Biochemist: The target is the bacterial Holliday junction ATP-dependent DNA helicase RuvB: MDRKVLKLILESYGGGPVGIESLAASLNEEVDTIADTVEPYLLKAGYLKRTPRGRTATKLAFDHFNVKYTKEKQEELF

The starting antibody Fv is: VH: EVQLQQSGPELEKPGASVKISCMASGYTFTRYNMNWVKQSNGKSLEWIGNISPLMDTARYNQKFKDKATLTVDKSSSTAYMQLKSLTSEDSAVYYCARRGQGGDAPFGLDYWGQGTSVTVSS VL: DIVMTQSPATLSVTPGDRVSLSCRASQSIRKLLHWYQQKSHESPRLLIKYASSSGIPSRFSGSGSGSDFTLSINSVEPEDVGVYYCQNGNPLRSTFGSGTKLEIK

Co-folded model of the target and the binder:
């Protein structure tokens, strides 16, 4: 589940930001399952971080999947 | 502004292949999935698949798994769809469409290319 | 695959009418439903993201969750002629409805 959720964030949400409701709906899982069992591990392991706009994969997550870390253009415009 | 510019109309013979391009501009290409959609004349829209430029991975509707191949060129911010072994059933308008991102907001296909007409005739 | 069923197939209305278009999913898709409008000779455009949001223009609105969804137009204008599609927006496997054609009497 942990790798599946992290892969989903990268593959389908561009590395984030993405909300927990969207993740749960995409996987047909309960929000509590993601929030209580998966997200705490990914946060502690440093693969995921919380931002005001949702969950975002870290550079460590990008490196884990051998993909180039790229910041959103929206962030660069500020 | 976000724009998706598709390549022009194609007229092909049965058995041929065609490669449709979709050049993206106005956003960070790697952060958004590109989707491909078929619209046959008088028929509803069919989702062909999508591709993650970030992961360089494609996902296909099983119906199109042996028909379509999705690729990207990140350096030119261009997505491609190749259709092989064309038959008259492949005659349609094909769209690329970007999937929206961010927050808890729904992730619809928020920008569409103008469409590429493919006509297969003997 | 989740089958998306739209009804009616065609809806003929008078400007000013309040109308509702139905979309049903064969399984629950929670709120992962989007609505698109396609006018003649145009690409589809996203009208309603996330099932129950307000559309642009604001006379369009969506409602529902689970497997039953409605697109409402509170006062139809002549420019609203076109075909309306619902979509199961699951990024892992998406499907579209067959569409509802809206026309003016």
């Amino acid at each position: 589940m942990d790798r599946k959720v992290l892969k989903l964030i990268l593959e389908s949400y561009g590395g984030g930001p993405v909300g927990i409701e969207s993740l749960a709906a995409s996987l047909n899982e309960e929000v509590d399952t993601i929030a209580d069992t998966v997200e705490p591990y990914l946060l502690k392991a440093g693969y995921l971080k919380r931002t005001p706009r949702g969950r975002t994969a870290t550079k460590l997550a990008f490196d884990h999947f051998n993909v180039k870390y790229t910041k959103e253009k929206q962030e660069e415009l500020f | 502004e976000v724009q998706l510019q598709q390549s022009g109309p194609e007229l092909e013979k049965p058995g041929a292949s065609v490669k449709i391009s979709c050049m993206a501009s106005g956003y960070t290409f790697t952060r958004y999935n590109m989707n491909w959609v078929k619209q046959s004349n008088g028929k509803s829209l069919e989702w062909i698949g999508n591709i993650s430029p970030l992961m360089d991975t494609a996902r296909y509707n099983q119906k199109f798994k042996d028909k379509a191949t999705l690729t990207v060129d990140k350096s030119s911010s261009t997505a491609y769809m190749q259709l092989k072994s064309l038959t008259s059933e492949d005659s349609a308008v094909y769209y690329c469409a970007r999937r929206g991102q961010g927050g808890d907001a729904p992730f619809g296909l928020d920008y569409w290319g103008q469409g590429t007409s493919v006509t297969v005739s003997s | 695959d989740i089958v998306m069923t739209q009804s009616p197939a065609t809806l003929s209305v008078t400007p000013g009418d309040r109308v509702s278009l139905s979309c049903r999913a064969s399984q629950s898709i929670r709120k992962l439903l989007h609505w698109y409008q396609q006018k003649s000779h145009e690409s589809p455009r996203l009208l309603i993201k996330y099932a129950s949001s307000s559309g642009i223009p604001s006379r369009f609105s969506g409602s529902g969750s689970g497997s039953d969804f409605t697109l409402s137009i509170n006062s139809v204008e002549p420019e609203d002629v076109g075909v309306y599609y619902c979509q199961n927006g699951n990024p892992l496997r998406s499907t579209f409805g067959s569409g509802t054609k809206l026309e003016i009497k």

Structural biologist: Every structure and outcome here reflects a computed view of the interface, and none is a laboratory measurement.

Biochemist: Numbering each chain sequentially, the first step is heavy P106->S. What happens?

Structural biologist: The modelled interface improves, making this the running best. Neither residue at this CDR-H3 position holds a target contact, but nearby heavy D104 gains hydrogen bonds to target S22 and the G19 backbone. Removing proline's constraint may let the loop settle better.

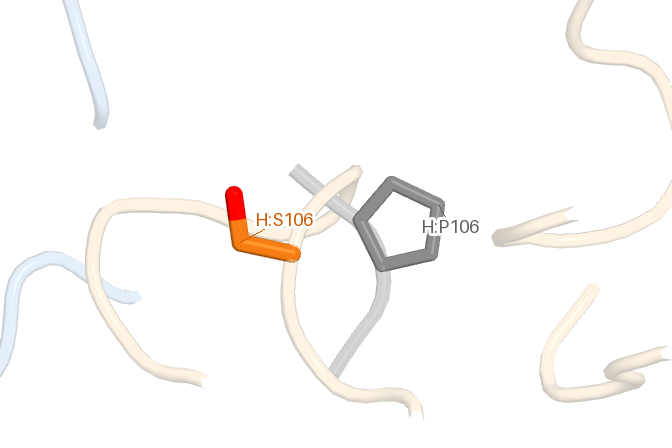
Heavy P106->S, with the old binder overlaid on the new pose, the old side chain gray and the new orange; target residues, blue elsewhere, are too distant to appear. Dashes in these pictures mark polar contacts in a single prediction; the text goes by what most predictions agree on, which may be fewer bonds.

Biochemist: Building on that, what about heavy L54->V/heavy F107->M/light R30->P?

Structural biologist: Predicted affinity decreases, so the mutations are dropped. Heavy V54 loses leucine's contacts with target L10 and F62, heavy M107 loses target V18, and light P30 gives up arginine's salt bridge to target E21 and hydrogen bond to the E29 backbone. Any of these could matter.

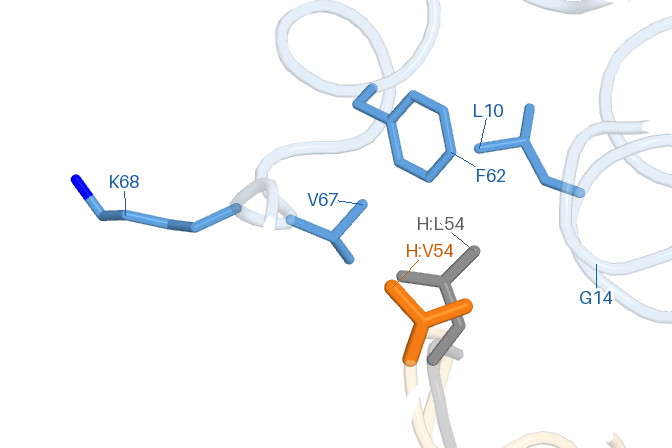
Heavy L54->V with target L10, G14, F62, V67 and K68.

Biochemist: And heavy R59->Y, in CDR-H2?

Structural biologist: Predicted affinity is about the same, and the running best stays. Tyrosine replaces the salt bridge to target E11 with a hydrogen bond and packing, so a positive charge seems optional here.

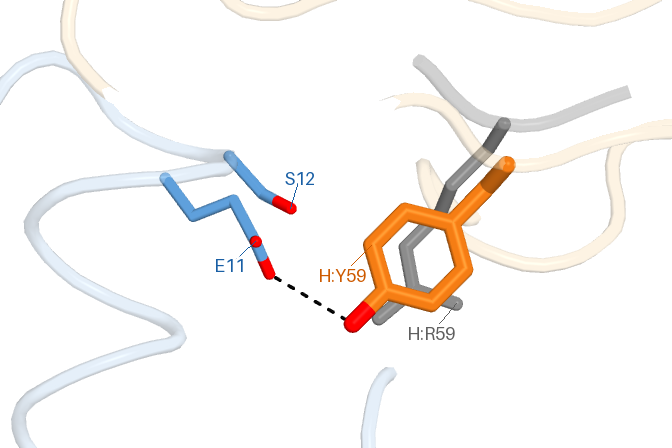
Heavy R59->Y beside target E11 and S12.

Biochemist: What does heavy G102->K/light P91->G do?

Structural biologist: That variant is less likely to bind, by the model, and is set aside. Heavy 102 only grazes target P17 and R53 either way. In CDR-L3, proline rests against target S12 and Y13, which glycine hardly reaches. Lost packing or altered loop flexibility could be responsible.

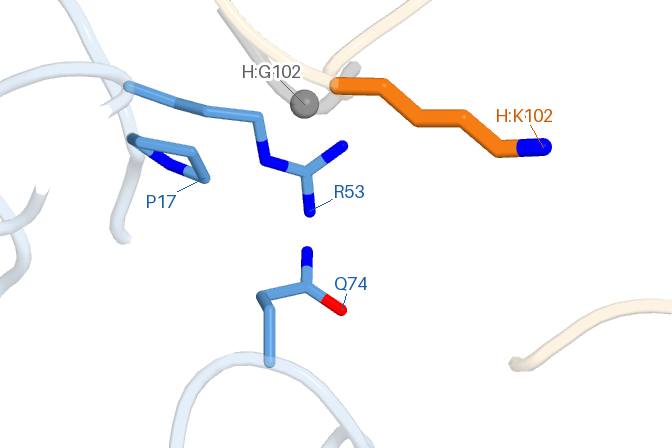
Heavy G102->K near target P17, R53 and Q74.

Biochemist: How about heavy T30->Q, in CDR-H1?

Structural biologist: The modelled interface holds level, and threonine stays. It only brushes target T70 at this stage, and glutamine finds no lasting contact, so little is traded.

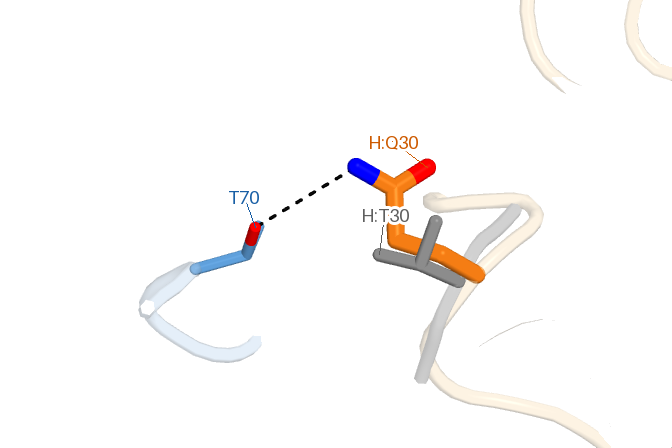
Heavy T30->Q with target T70.

Biochemist: What comes of heavy R99->Q/light L33->I?

Structural biologist: Predicted affinity increases, and both mutations join the running best. Heavy Q99 keeps the hydrogen bond to the target S12 backbone but stops leaning on Y13. Light 33 has no stable target contact before or after. Elsewhere, heavy R31 and G102 gain hydrogen bonds to the target backbone at G16 and P17, respectively, though other bonds disappear. The loops may seat better, but neither mutation can take sole credit.

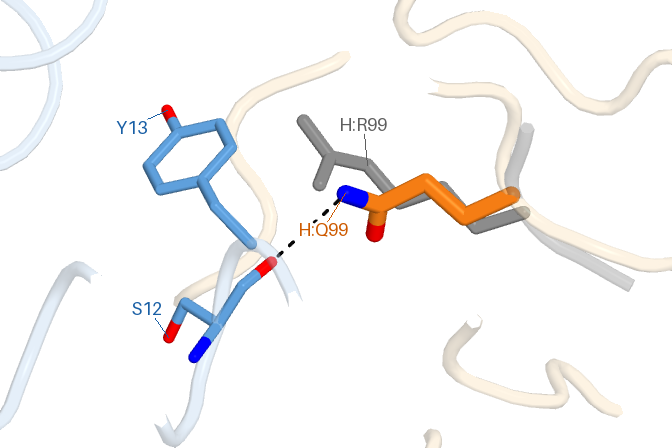
Heavy R99->Q beside target S12 and Y13.

Biochemist: Next is heavy M55->F/light N90->D/light P91->V.

Structural biologist: The modelled interface deteriorates, so none is carried forward. Light D90 gains a hydrogen bond to target S26, but heavy F55 loses target V67 and light V91 loses target S12. Heavy R31 also lets go of target G16, F62 and T70. Perhaps a rigid ring fits less easily than methionine, though this step cannot isolate that.

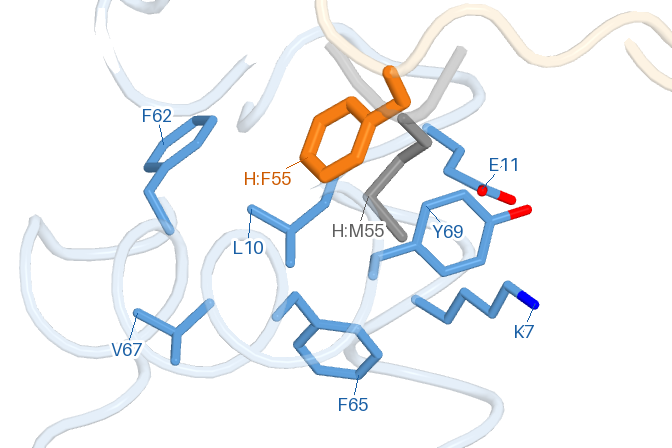
Heavy M55->F among target residues including L10, E11, F65 and V67.

Biochemist: And heavy L54->F alone?

Structural biologist: By the model, it is less likely to bind, so leucine stays. Leucine nestles against target L10, F62 and V67, whereas phenylalanine keeps only F62. Heavy R31 also loses its bonds to the target backbone at G14 and G16, suggesting that the ring is too bulky for this hydrophobic patch.

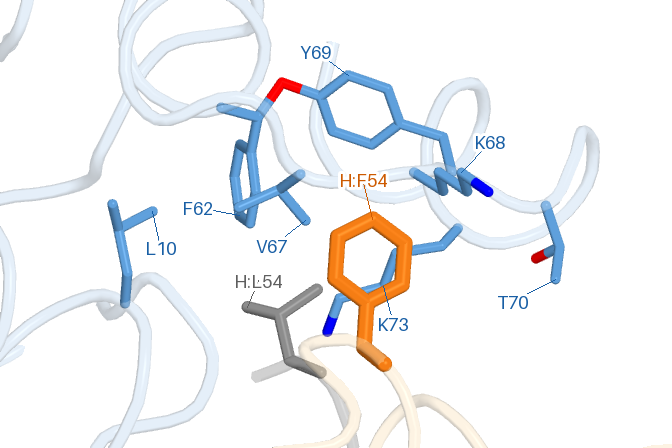
Heavy L54->F with target residues including L10, F62 and V67.

Biochemist: What about heavy N33->D/heavy Q99->N/light L32->V?

Structural biologist: Predicted affinity decreases sharply, and the variant is discarded. In the running best, heavy N33 and Q99 hydrogen-bond to the target backbone at E11 and S12, while light L32 lies against target S22 and A25. The variant cannot be placed reliably, so its contacts are unknown. Repulsion between aspartate and target E11 is one possible cause.

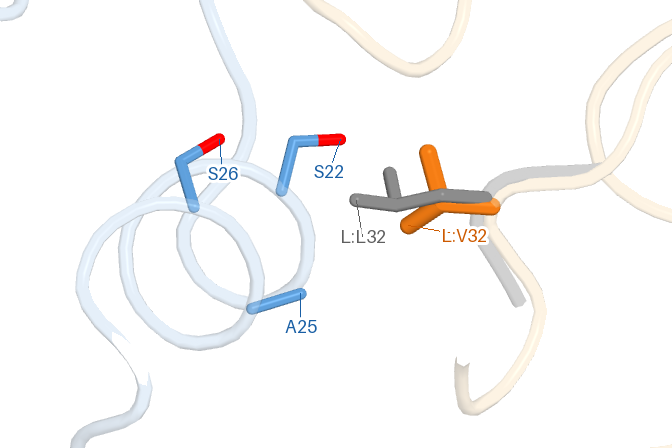
Light L32->V, overlaid on the earlier pose, with target S22, A25 and S26.

Biochemist: And heavy R31->D/heavy N33->K?

Structural biologist: This pair is far less likely to bind, by the model, and is dropped. Again, no trustworthy arrangement emerges. Heavy R31 ordinarily bonds to the target backbone at G14, G16 and T70 and forms a salt bridge with E75. Aspartate reverses that charge and lacks arginine's donor groups, although replacing heavy N33 may also contribute.

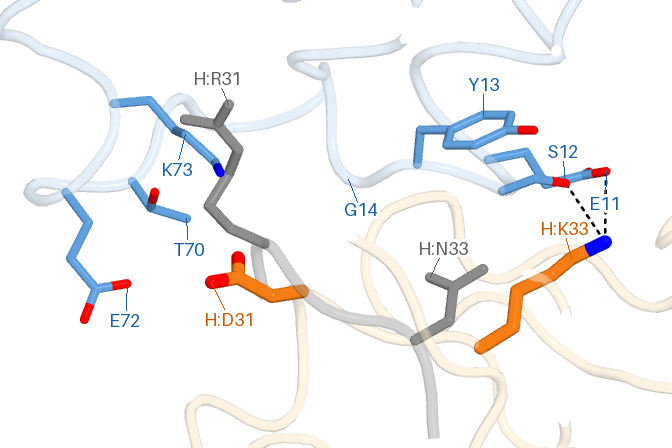
Heavy R31->D/heavy N33->K with target residues including E11, G14, T70 and E72.

Biochemist: How does heavy Y32->H/heavy F107->G/light N90->D fare?

Structural biologist: The modelled interface improves, giving a new running best. Heavy H32 largely releases target E72, and heavy G107 gives up the ring's contacts with target Y13, V18 and S22. However, heavy Q101 now meets target P17, heavy S106 meets target Y13, and heavy G103 bonds backbone to backbone with target G19. Removing the ring may let CDR-H3 lie closer. Light D90 hydrogen-bonds to target S26, but it also did so in a rejected variant, so the credit remains unresolved.

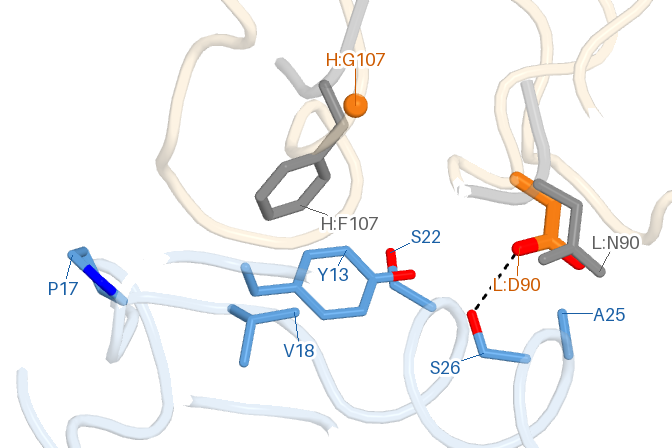
Heavy F107->G/light N90->D with target Y13, P17, V18, S22, A25 and S26.

Biochemist: From there, what does heavy S52->Y do?

Structural biologist: Predicted affinity decreases greatly, and serine stays. Serine sits against target E11, while tyrosine also reaches L10 and bonds to the G14 backbone. Yet heavy R31 loses its bonds to target G14 and G16, and heavy T30 its bond to target T70. The added bulk probably displaces CDR-H1.

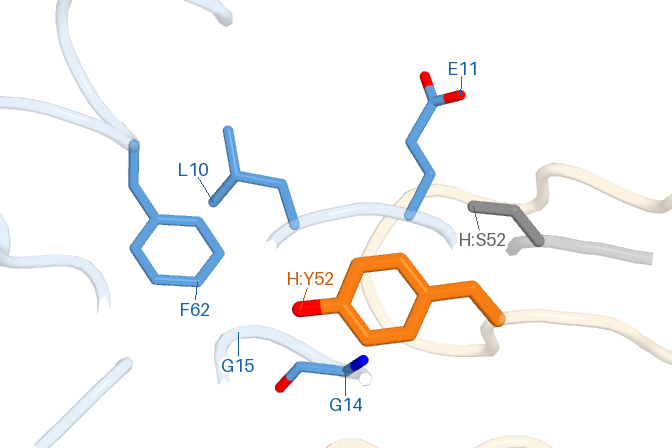
Heavy S52->Y with target L10, E11, G14, G15 and F62.

Biochemist: Consider light R30->F/light D90->W/light L92->R.

Structural biologist: The modelled interface deteriorates, leaving the running best unchanged. Light F30 cannot keep arginine's polar links to target E21 and E29, and light W90 loses the bond to target S26. Light R92 trades packing against target L8 and S26 for a salt bridge with E11, apparently too little compensation.

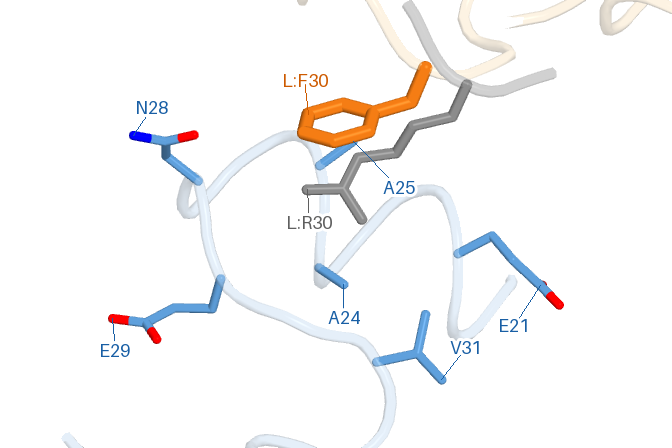
Light R30->F with target residues including E21, A24, A25 and E29.

Biochemist: And light L92->I?

Structural biologist: It is about as likely to bind, by the model, so leucine is retained. Both side chains touch target L8 and S26, suggesting that either hydrophobic shape fits.

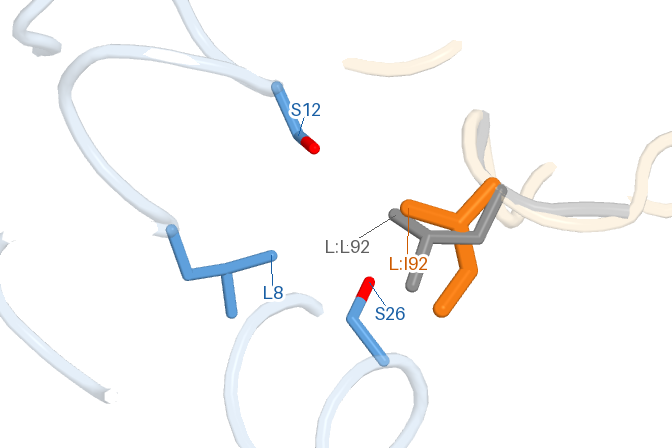
Light L92->I beside target L8, S12 and S26.

Biochemist: What follows from heavy L54->I/heavy G102->D/light R93->Y?

Structural biologist: A large decrease in predicted affinity, so none is kept. Heavy I54 exchanges target L10 for G14. Heavy D102 forms a salt bridge with target R53 but loses glycine's backbone bond to target P17, while light 93 goes from marginal contact to nothing steady. Heavy Q101, D104 and S106 also lose contacts, so a disturbed CDR-H3 is a plausible explanation.

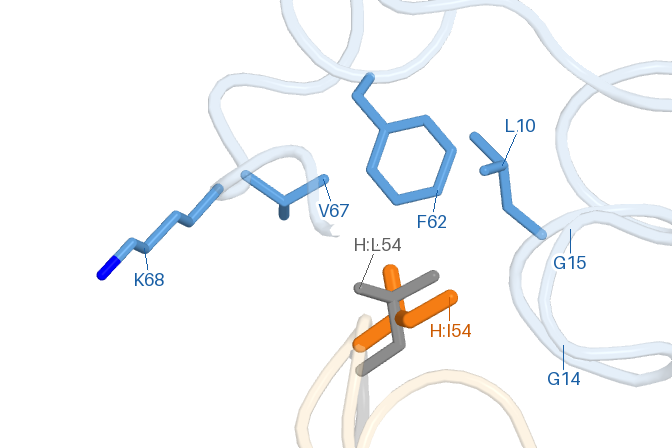
Heavy L54->I among target residues including L10, G14, F62 and V67.

Biochemist: What about heavy S52->H?

Structural biologist: The modelled interface deteriorates severely, and serine remains. Histidine keeps target E11, touches G14 and bonds to the L10 backbone, but heavy T30 and R31 lose the same bonds as with tyrosine. Both rings seem to crowd this site.

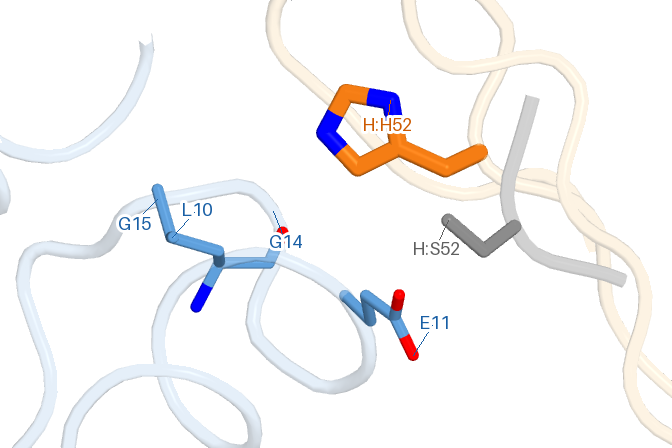
Heavy S52->H with target L10, E11, G14 and G15.

Biochemist: Which design comes out best overall?

Structural biologist: The one carrying heavy Y32->H/R99->Q/P106->S/F107->G and light L33->I/N90->D. Its interface is confidently modelled, and its predicted affinity is far above the starting design's: VH: EVQLQQSGPELEKPGASVKISCMASGYTFTRHNMNWVKQSNGKSLEWIGNISPLMDTARYNQKFKDKATLTVDKSSSTAYMQLKSLTSEDSAVYYCARQGQGGDASGGLDYWGQGTSVTVSS VL: DIVMTQSPATLSVTPGDRVSLSCRASQSIRKLIHWYQQKSHESPRLLIKYASSSGIPSRFSGSGSGSDFTLSINSVEPEDVGVYYCQNGDPLRSTFGSGTKLEIK

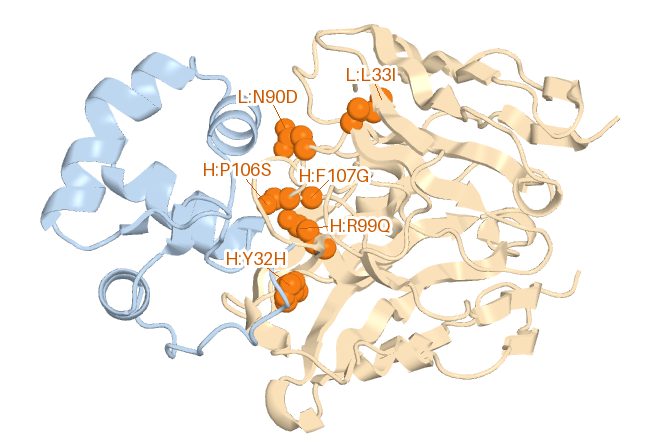
The final complex, with the target pale blue, the binder pale orange and side chains that differ from the start as orange spheres.

Biochemist: So what does this target want from a binder?

Structural biologist: The predictions favor hydrogen bonds to its exposed backbone: arginine at heavy 31 for target G14, G16 and T70, and neutral amides at heavy 33 and 99 for target E11 and S12. They favor a CDR-H3 lying along target G16 to S22, with glycines at heavy 102, 103 and 107, serine at 106, and Q101 and D104 supplying polar contacts. Heavy L54 and M55 cover the hydrophobic patch around target L10 and F62. On the light chain, R30 pairs with target E21, D90 bonds to target S26, and leucine or isoleucine at 92 covers target L8.

The clearest things to avoid are rings at heavy 52, phenylalanine at heavy 54 and proline at heavy 106. Charge changes at heavy 31, 33 and 102 also look unfavorable, though they appear only alongside other mutations. In these predictions, a new side-chain contact seldom pays if it disrupts the network of bonds to the target's backbone.